# Interface swaps in an antibody Fv against ribosomal protein bS16

The target is small ribosomal subunit protein bS16 from the Microgenomates group: MAVAIKLIRYGKKGQPSYRIVAIDKREKRNGPYIEKIGLYNPITSPPQLTINKERYDYWLMKGAELSEGMIKLKKQLNKSFIKQK

The starting Fv, numbered sequentially along each chain: VH: EVQLVESGGGLVQPGGSLRLSCVASGLTLSNYAMSWVRQAPGKGLEWVSAISGYDGSTYYSDSVKGRFTISRDSSMNTLYLQMDSLRVEDTAVYFCARAFSSRGRSYGITPDGFDYWGQGTLVTVSS VL: QSVVTQPPSVSAAPGQKVTISCSGGSFDVGLLEVSWYQQLPGTAPKLLIYDLDKRPSGIPDRFSGSKSGTSATLDITGLQTGDEADYYCGTQDFSKNSTVFGGGTKLTVL

Folding the sequences together gives this model.
Amino acid sequence: MAVAIKLIRYGKKGQPSYRIVAIDKREKRNGPYIEKIGLYNPITSPPQLTINKERYDYWLMKGAELSEGMIKLKKQLNKSFIKQK
Amino acid sequence: EVQLVESGGGLVQPGGSLRLSCVASGLTLSNYAMSWVRQAPGKGLEWVSAISGYDGSTYYSDSVKGRFTISRDSSMNTLYLQMDSLRVEDTAVYFCARAFSSRGRSYGITPDGFDYWGQGTLVTVSS
Amino acid sequence: QSVVTQPPSVSAAPGQKVTISCSGGSFDVGLLEVSWYQQLPGTAPKLLIYDLDKRPSGIPDRFSGSKSGTSATLDITGLQTGDEADYYCGTQDFSKNSTVFGGGTKLTVL
Repeated sequence: MAVAIKLIRYGKKGQPSYRIVAIDKREKRNGPYIEKIGLYNPITSPPQLTINKERYDYWLMKGAELSEGMIKLKKQLNKSFIKQK
Repeated sequence: EVQLVESGGGLVQPGGSLRLSCVASGLTLSNYAMSWVRQAPGKGLEWVSAISGYDGSTYYSDSVKGRFTISRDSSMNTLYLQMDSLRVEDTAVYFCARAFSSRGRSYGITPDGFDYWGQGTLVTVSS
Repeated sequence: QSVVTQPPSVSAAPGQKVTISCSGGSFDVGLLEVSWYQQLPGTAPKLLIYDLDKRPSGIPDRFSGSKSGTSATLDITGLQTGDEADYYCGTQDFSKNSTVFGGGTKLTVL
């Protein structure tokens, strides 16, 4: 299974917002994704980071790779999971 | 042209069972996440269940878990909802709906919205 | 469960504008990706708006989505009698892998 967890940019110039998605790595950059599993809004105060822990863990257990953007976000993801308990 | 046609509704007593069907044309149903959404008479929309277009994983609202089963038959291009242990509060028009994504096909059950809907089939649960 | 609240009814005269709000009790709906649906009497819902403010093909631009504070909003300008319908917002509950609809708003054109 060639799946990645990636950030997909939404939002207008200067107001970035992102979907966190599971996507088949063989798809084109703007191709369909398997599912949305979260949202990341870096410019809100505080920044919004919302993710479905069950689906995130499921895809990691299936061998999904984190994109470069998700790796950078990983520490904040771990804090978010603790708060969502 | 995309069409979704529900059938199988009717009158049933509490504790009874029904199976709803949604026949799709103009799309390959197994390539999309599909949902059942219901509307009790005079009430709003309530999401009931979905099946993933990627791996066929199924999901249910808390109100129907353990009683309803969503499935599909790719050879018949048909979505099903098996409803068991029916209650009066399950009385509603049941719609099937296709997941929408701005990035083309939508496999996942958390879509950007629902772009095609059937016209619904009425289920009445009454003593 | 997460509750998504809409006003139960709104009304205005033909040619005027209405705004329908979509609010969460304990969360900021304006940060979520919201869809809007029109349901004419006796018919299935029709997608009007996705991703908070985008229109699918065939939806006229007098229907627009936006946010106001912590709420999502649907604006309908140039009201017509054919716009009398129930309007629903929908959003995703990622924790339950589900869609949550607002309670609906009945629009009357007087």

Every structure and outcome below is a computed view of the interface, and none is a laboratory measurement.

## Around target R19 and K36

In the heavy-chain D112->K + light-chain L32->Y + light-chain E33->Y mutant, the predicted interaction with the target is greatly weakened. In the starting design, D112 and E33 both form salt bridges with target R19 and K36, while L32 only grazes the target. The mutant cannot be placed reliably. Replacing those acids, one of them with a positive charge, plausibly spoils the match to this basic patch, though no swap is tested alone.

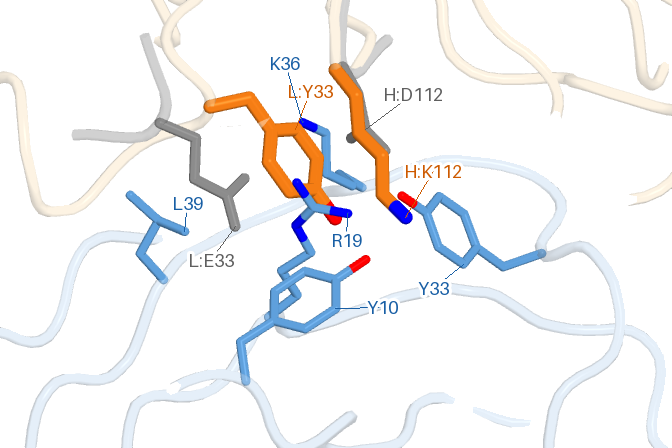
Light-chain E33->Y and heavy-chain D112->K are overlaid on the earlier pose, with old side chains gray, new ones orange, and target residues, including R19 and K36, blue. Each close-up shows one of several predicted models, with close polar atoms joined by dashes; the text counts only contacts that most of the models share.

For heavy-chain S101->R + heavy-chain T110->R + light-chain F94->W, the predicted binding outlook is negative. S101 has little contact to lose, but T110 hydrogen-bonds with target K36, and F94 lies along target K36 to L39. Again no dependable pose emerges, so repulsion between the added arginines and the basic patch is only a guess. The starting design remains the parent sequence.

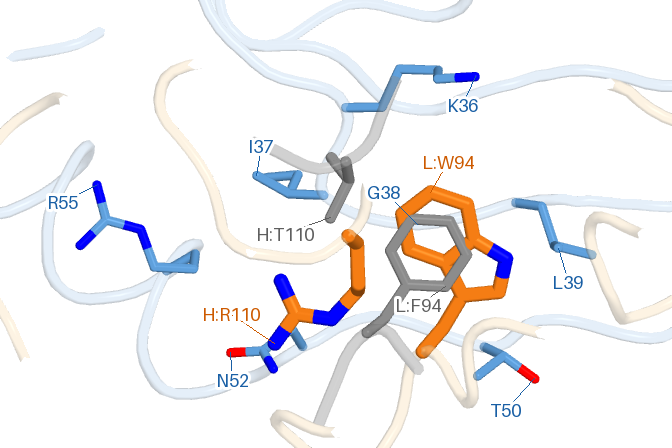
Light-chain F94->W and heavy-chain T110->R are shown with target K36, I37, G38 and L39.

## The light-chain CDR1 edge

Predicted binding, given light-chain F27->N + light-chain L31->Q, rises. Position 27 makes no lasting contact either way, and position 31 trades packing against target Q48 for a light touch on target R19 and N41. Elsewhere, heavy-chain D55 gains a hydrogen bond to target Y58 and heavy-chain Y59 settles against target R55, although heavy-chain D112 and light-chain D51 lose their salt bridges to target R19. Polar residues may suit this edge better, but the contacts give no clear explanation. Both swaps enter the parent sequence.

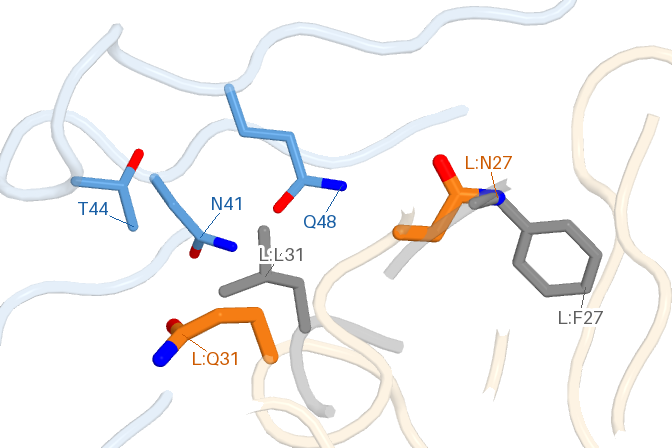
Light-chain L31->Q and F27->N appear with target N41, T44 and Q48.

## The target's P32 loop and R55 helix

In the heavy-chain S57->R + heavy-chain R103->G + light-chain Q31->L mutant, the modelled interaction is weakened. R103 rests on target N30, G31 and Y33 and hydrogen-bonds to the G31 backbone, whereas glycine only brushes that region. R57 pairs with target E54 but sits near the like-charged target R55, and the restored L31 finds no stable contact. The whole pose shifts as well, making the cause hard to assign.

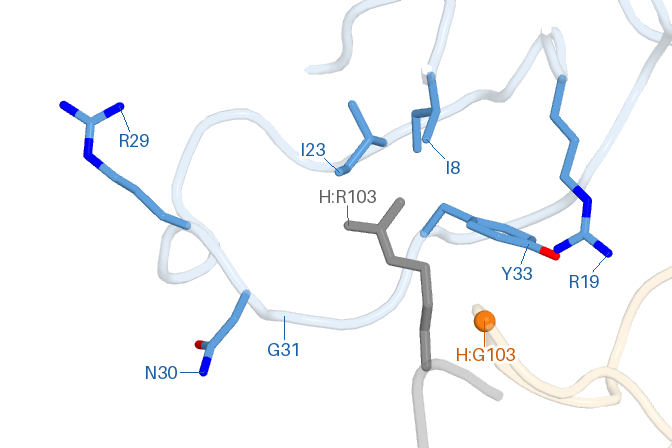
Heavy-chain R103->G is shown with target N30, G31 and Y33.

For heavy-chain Y54->F + heavy-chain S57->R + heavy-chain R105->K, the computed binding outlook is about neutral. Position 54 loses its packing against target I34 and W59, and R57 again meets both target E54 and R55, while heavy-chain Y59 lets go of R55. In return, K105 lies against target P32, which the arginine only skimmed, and bonds backbone to backbone with target Y33. Gains and losses may cancel, and the parent sequence stays unchanged.

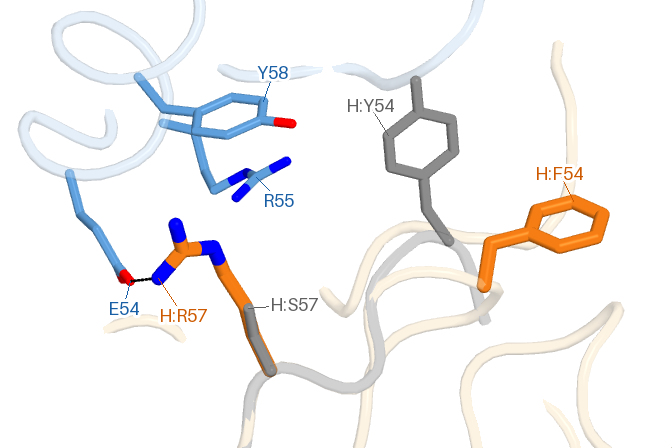
Heavy-chain Y54->F and S57->R appear with target E54, R55 and Y58, the old binder overlaid on the new pose.

Expected binding, given heavy-chain Y107->P + light-chain S95->Y, drops. The Y107 ring covers target P32 and I34, which proline hardly reaches. Y95 gains packing against target T50, where the serine had only grazed target N52. Lost ring contact, proline's restricted backbone or the added bulk at 95 could each be responsible.

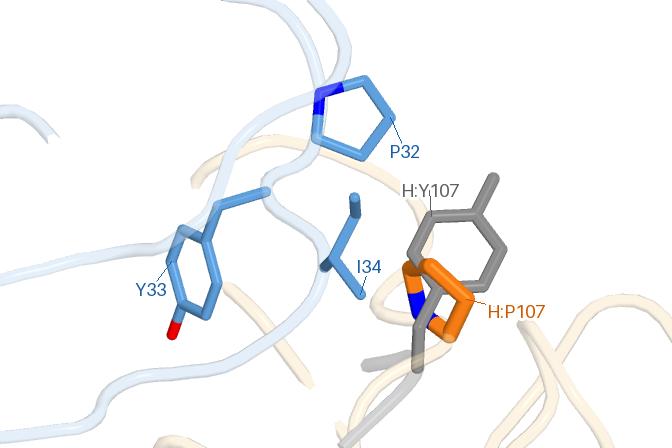
Heavy-chain Y107->P is shown with target P32, Y33 and I34.

In the heavy-chain R103->D + heavy-chain Y107->R + light-chain S95->K mutant, the predicted interaction is weakened. D103 gives up the arginine's hold on target N30, G31 and Y33, and R107 keeps only a faint contact with target I34. K95 adds a backbone hydrogen bond to target N52 and rests against target Q84, apparently too little to compensate.

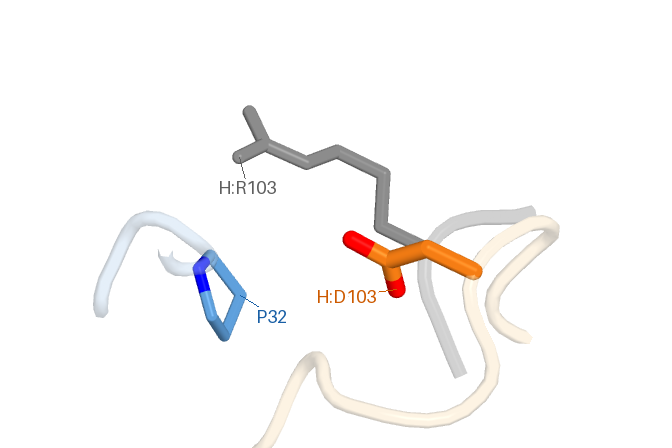
Heavy-chain R103->D appears with target P32, the old binder overlaid on the new pose.

For heavy-chain Y59->W, the predicted binding outlook is about neutral. Tyrosine both leans on target R55 and hydrogen-bonds to it, and tryptophan keeps only the packing. That suggests the hydrogen bond contributes little, or that the larger ring makes up for it. The parent sequence retains Y59.

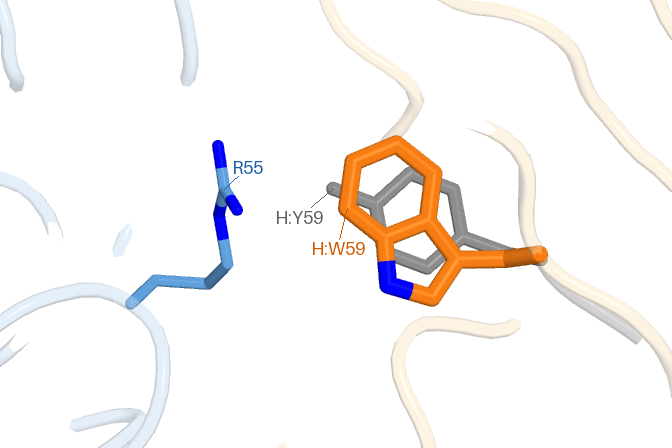
Heavy-chain Y59->W is shown beside target R55.

Modelled binding, given heavy-chain R103->L + heavy-chain P111->Q + light-chain F94->W, drops. Leucine still meets target Y33, but its side chain cannot hydrogen-bond to the target G31 backbone. Position 111 stays marginal beside target K36. W94 extends the phenylalanine's footprint to target I37 and T50, so broader contact at one site does not guarantee a better design. Hydrogen bonds from heavy-chain D55 to target Y58 and from the heavy-chain T110 backbone to target K36 also disappear.

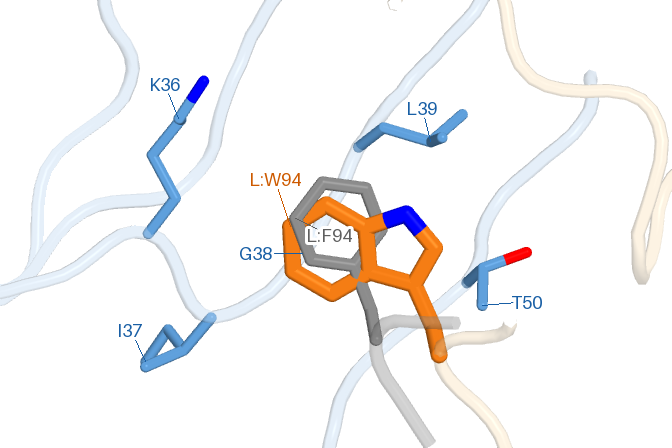
Light-chain F94->W appears with target K36, I37, G38, L39 and T50.

In the heavy-chain R103->N mutant, the computed interaction is weakened. Asparagine keeps contact with target Y33 but loses target N30 and G31, and the same heavy-chain D55 and T110 hydrogen bonds vanish. This swap isolates position 103. Arginine probably works because it is long enough to lie along the target loop while donating a hydrogen bond to its backbone, which also fits the glycine, aspartate and leucine results.

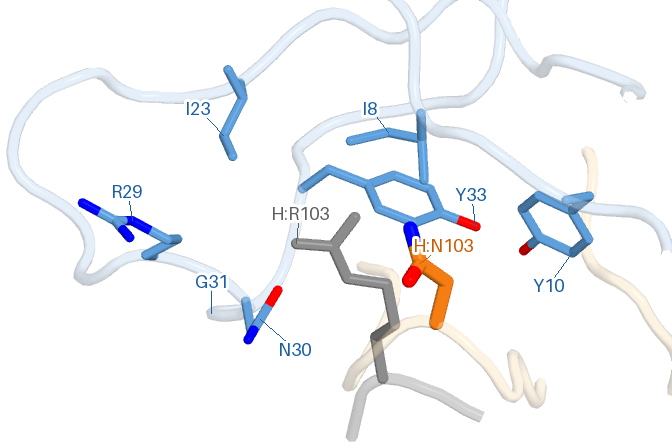
Heavy-chain R103->N is shown with target R29, N30, G31 and Y33.

## Along target Y33 to K36

Predicted binding, given heavy-chain R105->K + heavy-chain Y107->G + light-chain N97->Y, rises. N97 offers only a hydrogen bond to target N52, whereas Y97 lies against target N52 and R55 and hydrogen-bonds to target E35. K105 has no persistent contact here, and G107 surrenders the packing on target P32 and I34, so that ring is dispensable in this combination. Y97 looks like the main contributor, though glycine's flexibility could also help. All three swaps join the parent sequence.

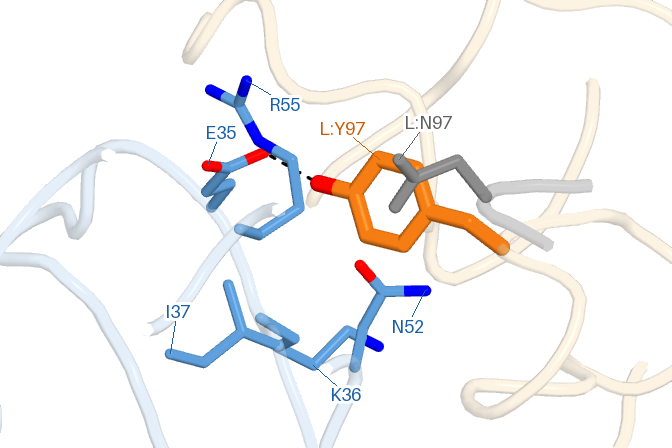
Light-chain N97->Y appears with target E35, N52 and R55.

Expected binding, given heavy-chain D112->Q + light-chain L32->N + light-chain D53->N, drops sharply. D112 forms a salt bridge with target K36, while L32 and D53 sit at the fringe, the latter near target K12. The mutant has no trustworthy pose to inspect. Losing negative charge opposite basic residues is a reasonable inference and agrees with the mutant carrying D112->K, but both also alter L32.

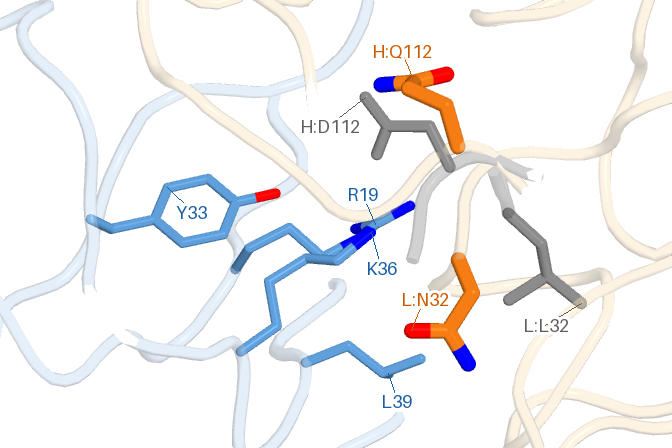
Light-chain L32->N and heavy-chain D112->Q are overlaid on the earlier pose with target R19, Y33, K36 and L39.

In the heavy-chain G108->D mutant, the predicted interaction is strengthened. Glycine's backbone hydrogen bond with target I34 gives way to an aspartate that both rests on target Y33 and hydrogen-bonds to it. Light-chain Y97 also gains a hydrogen bond to the target K36 backbone. A short polar side chain seems to suit this spot, and it may also steady a glycine-rich loop. D108 is carried forward.

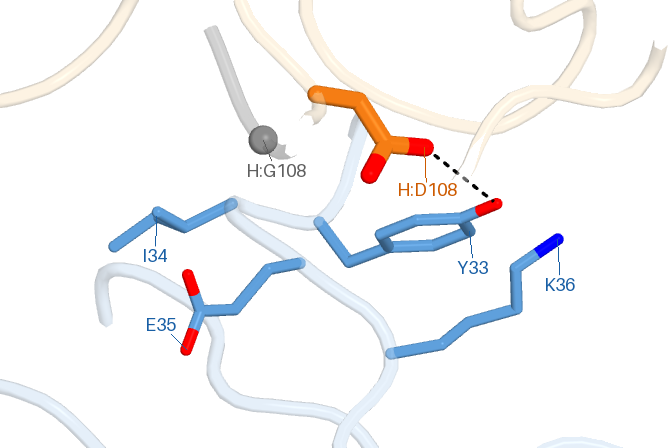
Heavy-chain G108->D is shown with target Y33, I34, E35 and K36.

For heavy-chain K105->R + light-chain Q31->N + light-chain Y97->N, the modelled binding outlook is strongly negative. In the current parent sequence, K105 forms a salt bridge with target E27; arginine stays against target P32 to I34 but lacks that bridge. Q31 now hydrogen-bonds to target S17 and touches target N41, both of which the shorter asparagine loses as it meets target L39. N97 falls back to a hydrogen bond with target N52. Each position gives something up, so none can take the blame alone.

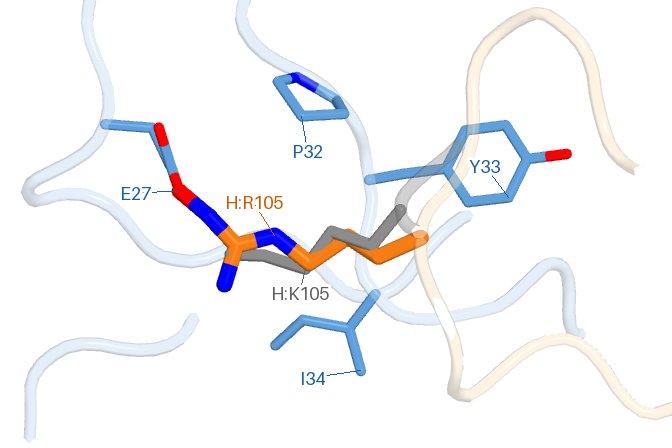
Heavy-chain K105->R appears with target E27, P32, Y33 and I34.

## The light chain over target Y10 and L39

Computed binding, given light-chain L32->R, drops. Leucine only skims target R19 and L39. Arginine reaches target Y10, while neighbouring light-chain E33 loses its own contact with that ring. Disturbing E33, or bringing a positive charge near target R19, could explain the result. Mutants with tyrosine or asparagine here also fare badly, alongside other swaps, so a modest nonpolar residue may simply fit best.

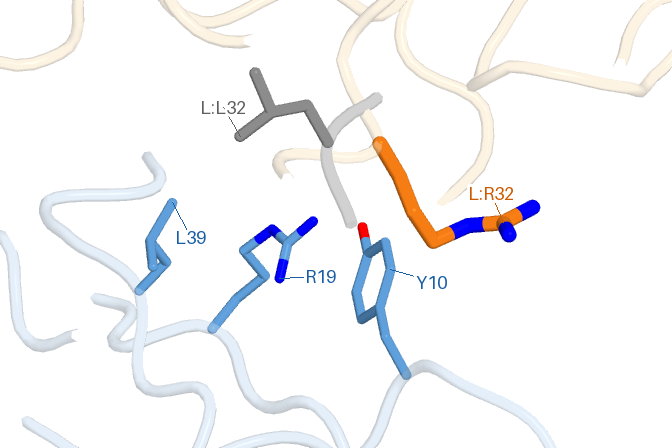
Light-chain L32->R is shown with target Y10, R19 and L39.

In the heavy-chain I109->T + light-chain D28->Y + light-chain F94->A mutant, the predicted interaction is greatly weakened. Positions 109 and 28 lose only glancing contacts. F94 spans target R19, K36, G38 and L39, and its backbone bonds to target N52, whereas alanine retains just G38 and L39. Heavy-chain D108 and light-chain Y97 also lose their hydrogen bonds to target Y33 and K36, respectively. The missing ring is the likeliest cause, though it is not isolated.

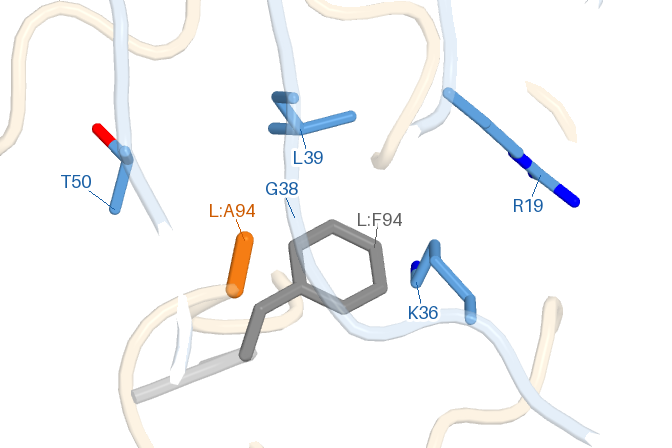
Light-chain F94->A appears with target R19, K36, G38 and L39.

## The interface as a whole

The best design, predicted to bind far better than the start, carries heavy-chain R105->K + Y107->G + G108->D and light-chain F27->N + L31->Q + N97->Y: VH: EVQLVESGGGLVQPGGSLRLSCVASGLTLSNYAMSWVRQAPGKGLEWVSAISGYDGSTYYSDSVKGRFTISRDSSMNTLYLQMDSLRVEDTAVYFCARAFSSRGKSGDITPDGFDYWGQGTLVTVSS VL: QSVVTQPPSVSAAPGQKVTISCSGGSNDVGQLEVSWYQQLPGTAPKLLIYDLDKRPSGIPDRFSGSKSGTSATLDITGLQTGDEADYYCGTQDFSKYSTVFGGGTKLTVL

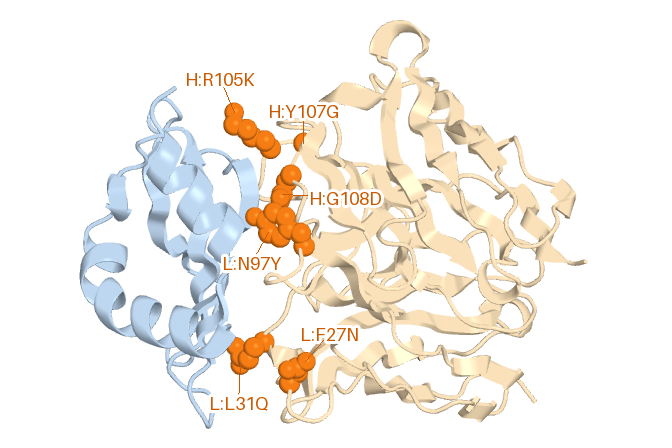
The whole complex shows the target in pale blue, the binder in pale orange, and side chains that differ from the start as orange spheres.

The predictions favor acids facing the target's basic patch, with light-chain E33 at target R19 and heavy-chain D112 at target K36. Beside them, they favor an aromatic ring at light-chain 94 and a tyrosine at light-chain 97, which can both pack and hydrogen-bond. Heavy-chain T110 bonds with target K36, heavy-chain K105 pairs with target E27, and light-chain Q31 reaches target S17. All of these preferences rest on contacts and combined swaps.

Single swaps give firmer support for a long hydrogen-bond donor, arginine, at heavy-chain 103, which in the best design reaches the target R9 backbone and lies against target Y10 and Y33. They also support aspartate at heavy-chain 108, against target Y33. The side facing target R55 looks more tolerant, accepting tyrosine or tryptophan at heavy-chain 59.

The predictions argue against neutralizing or reversing the central acids, shortening heavy-chain R103, stripping the ring from light-chain F94, or placing arginine at light-chain 32.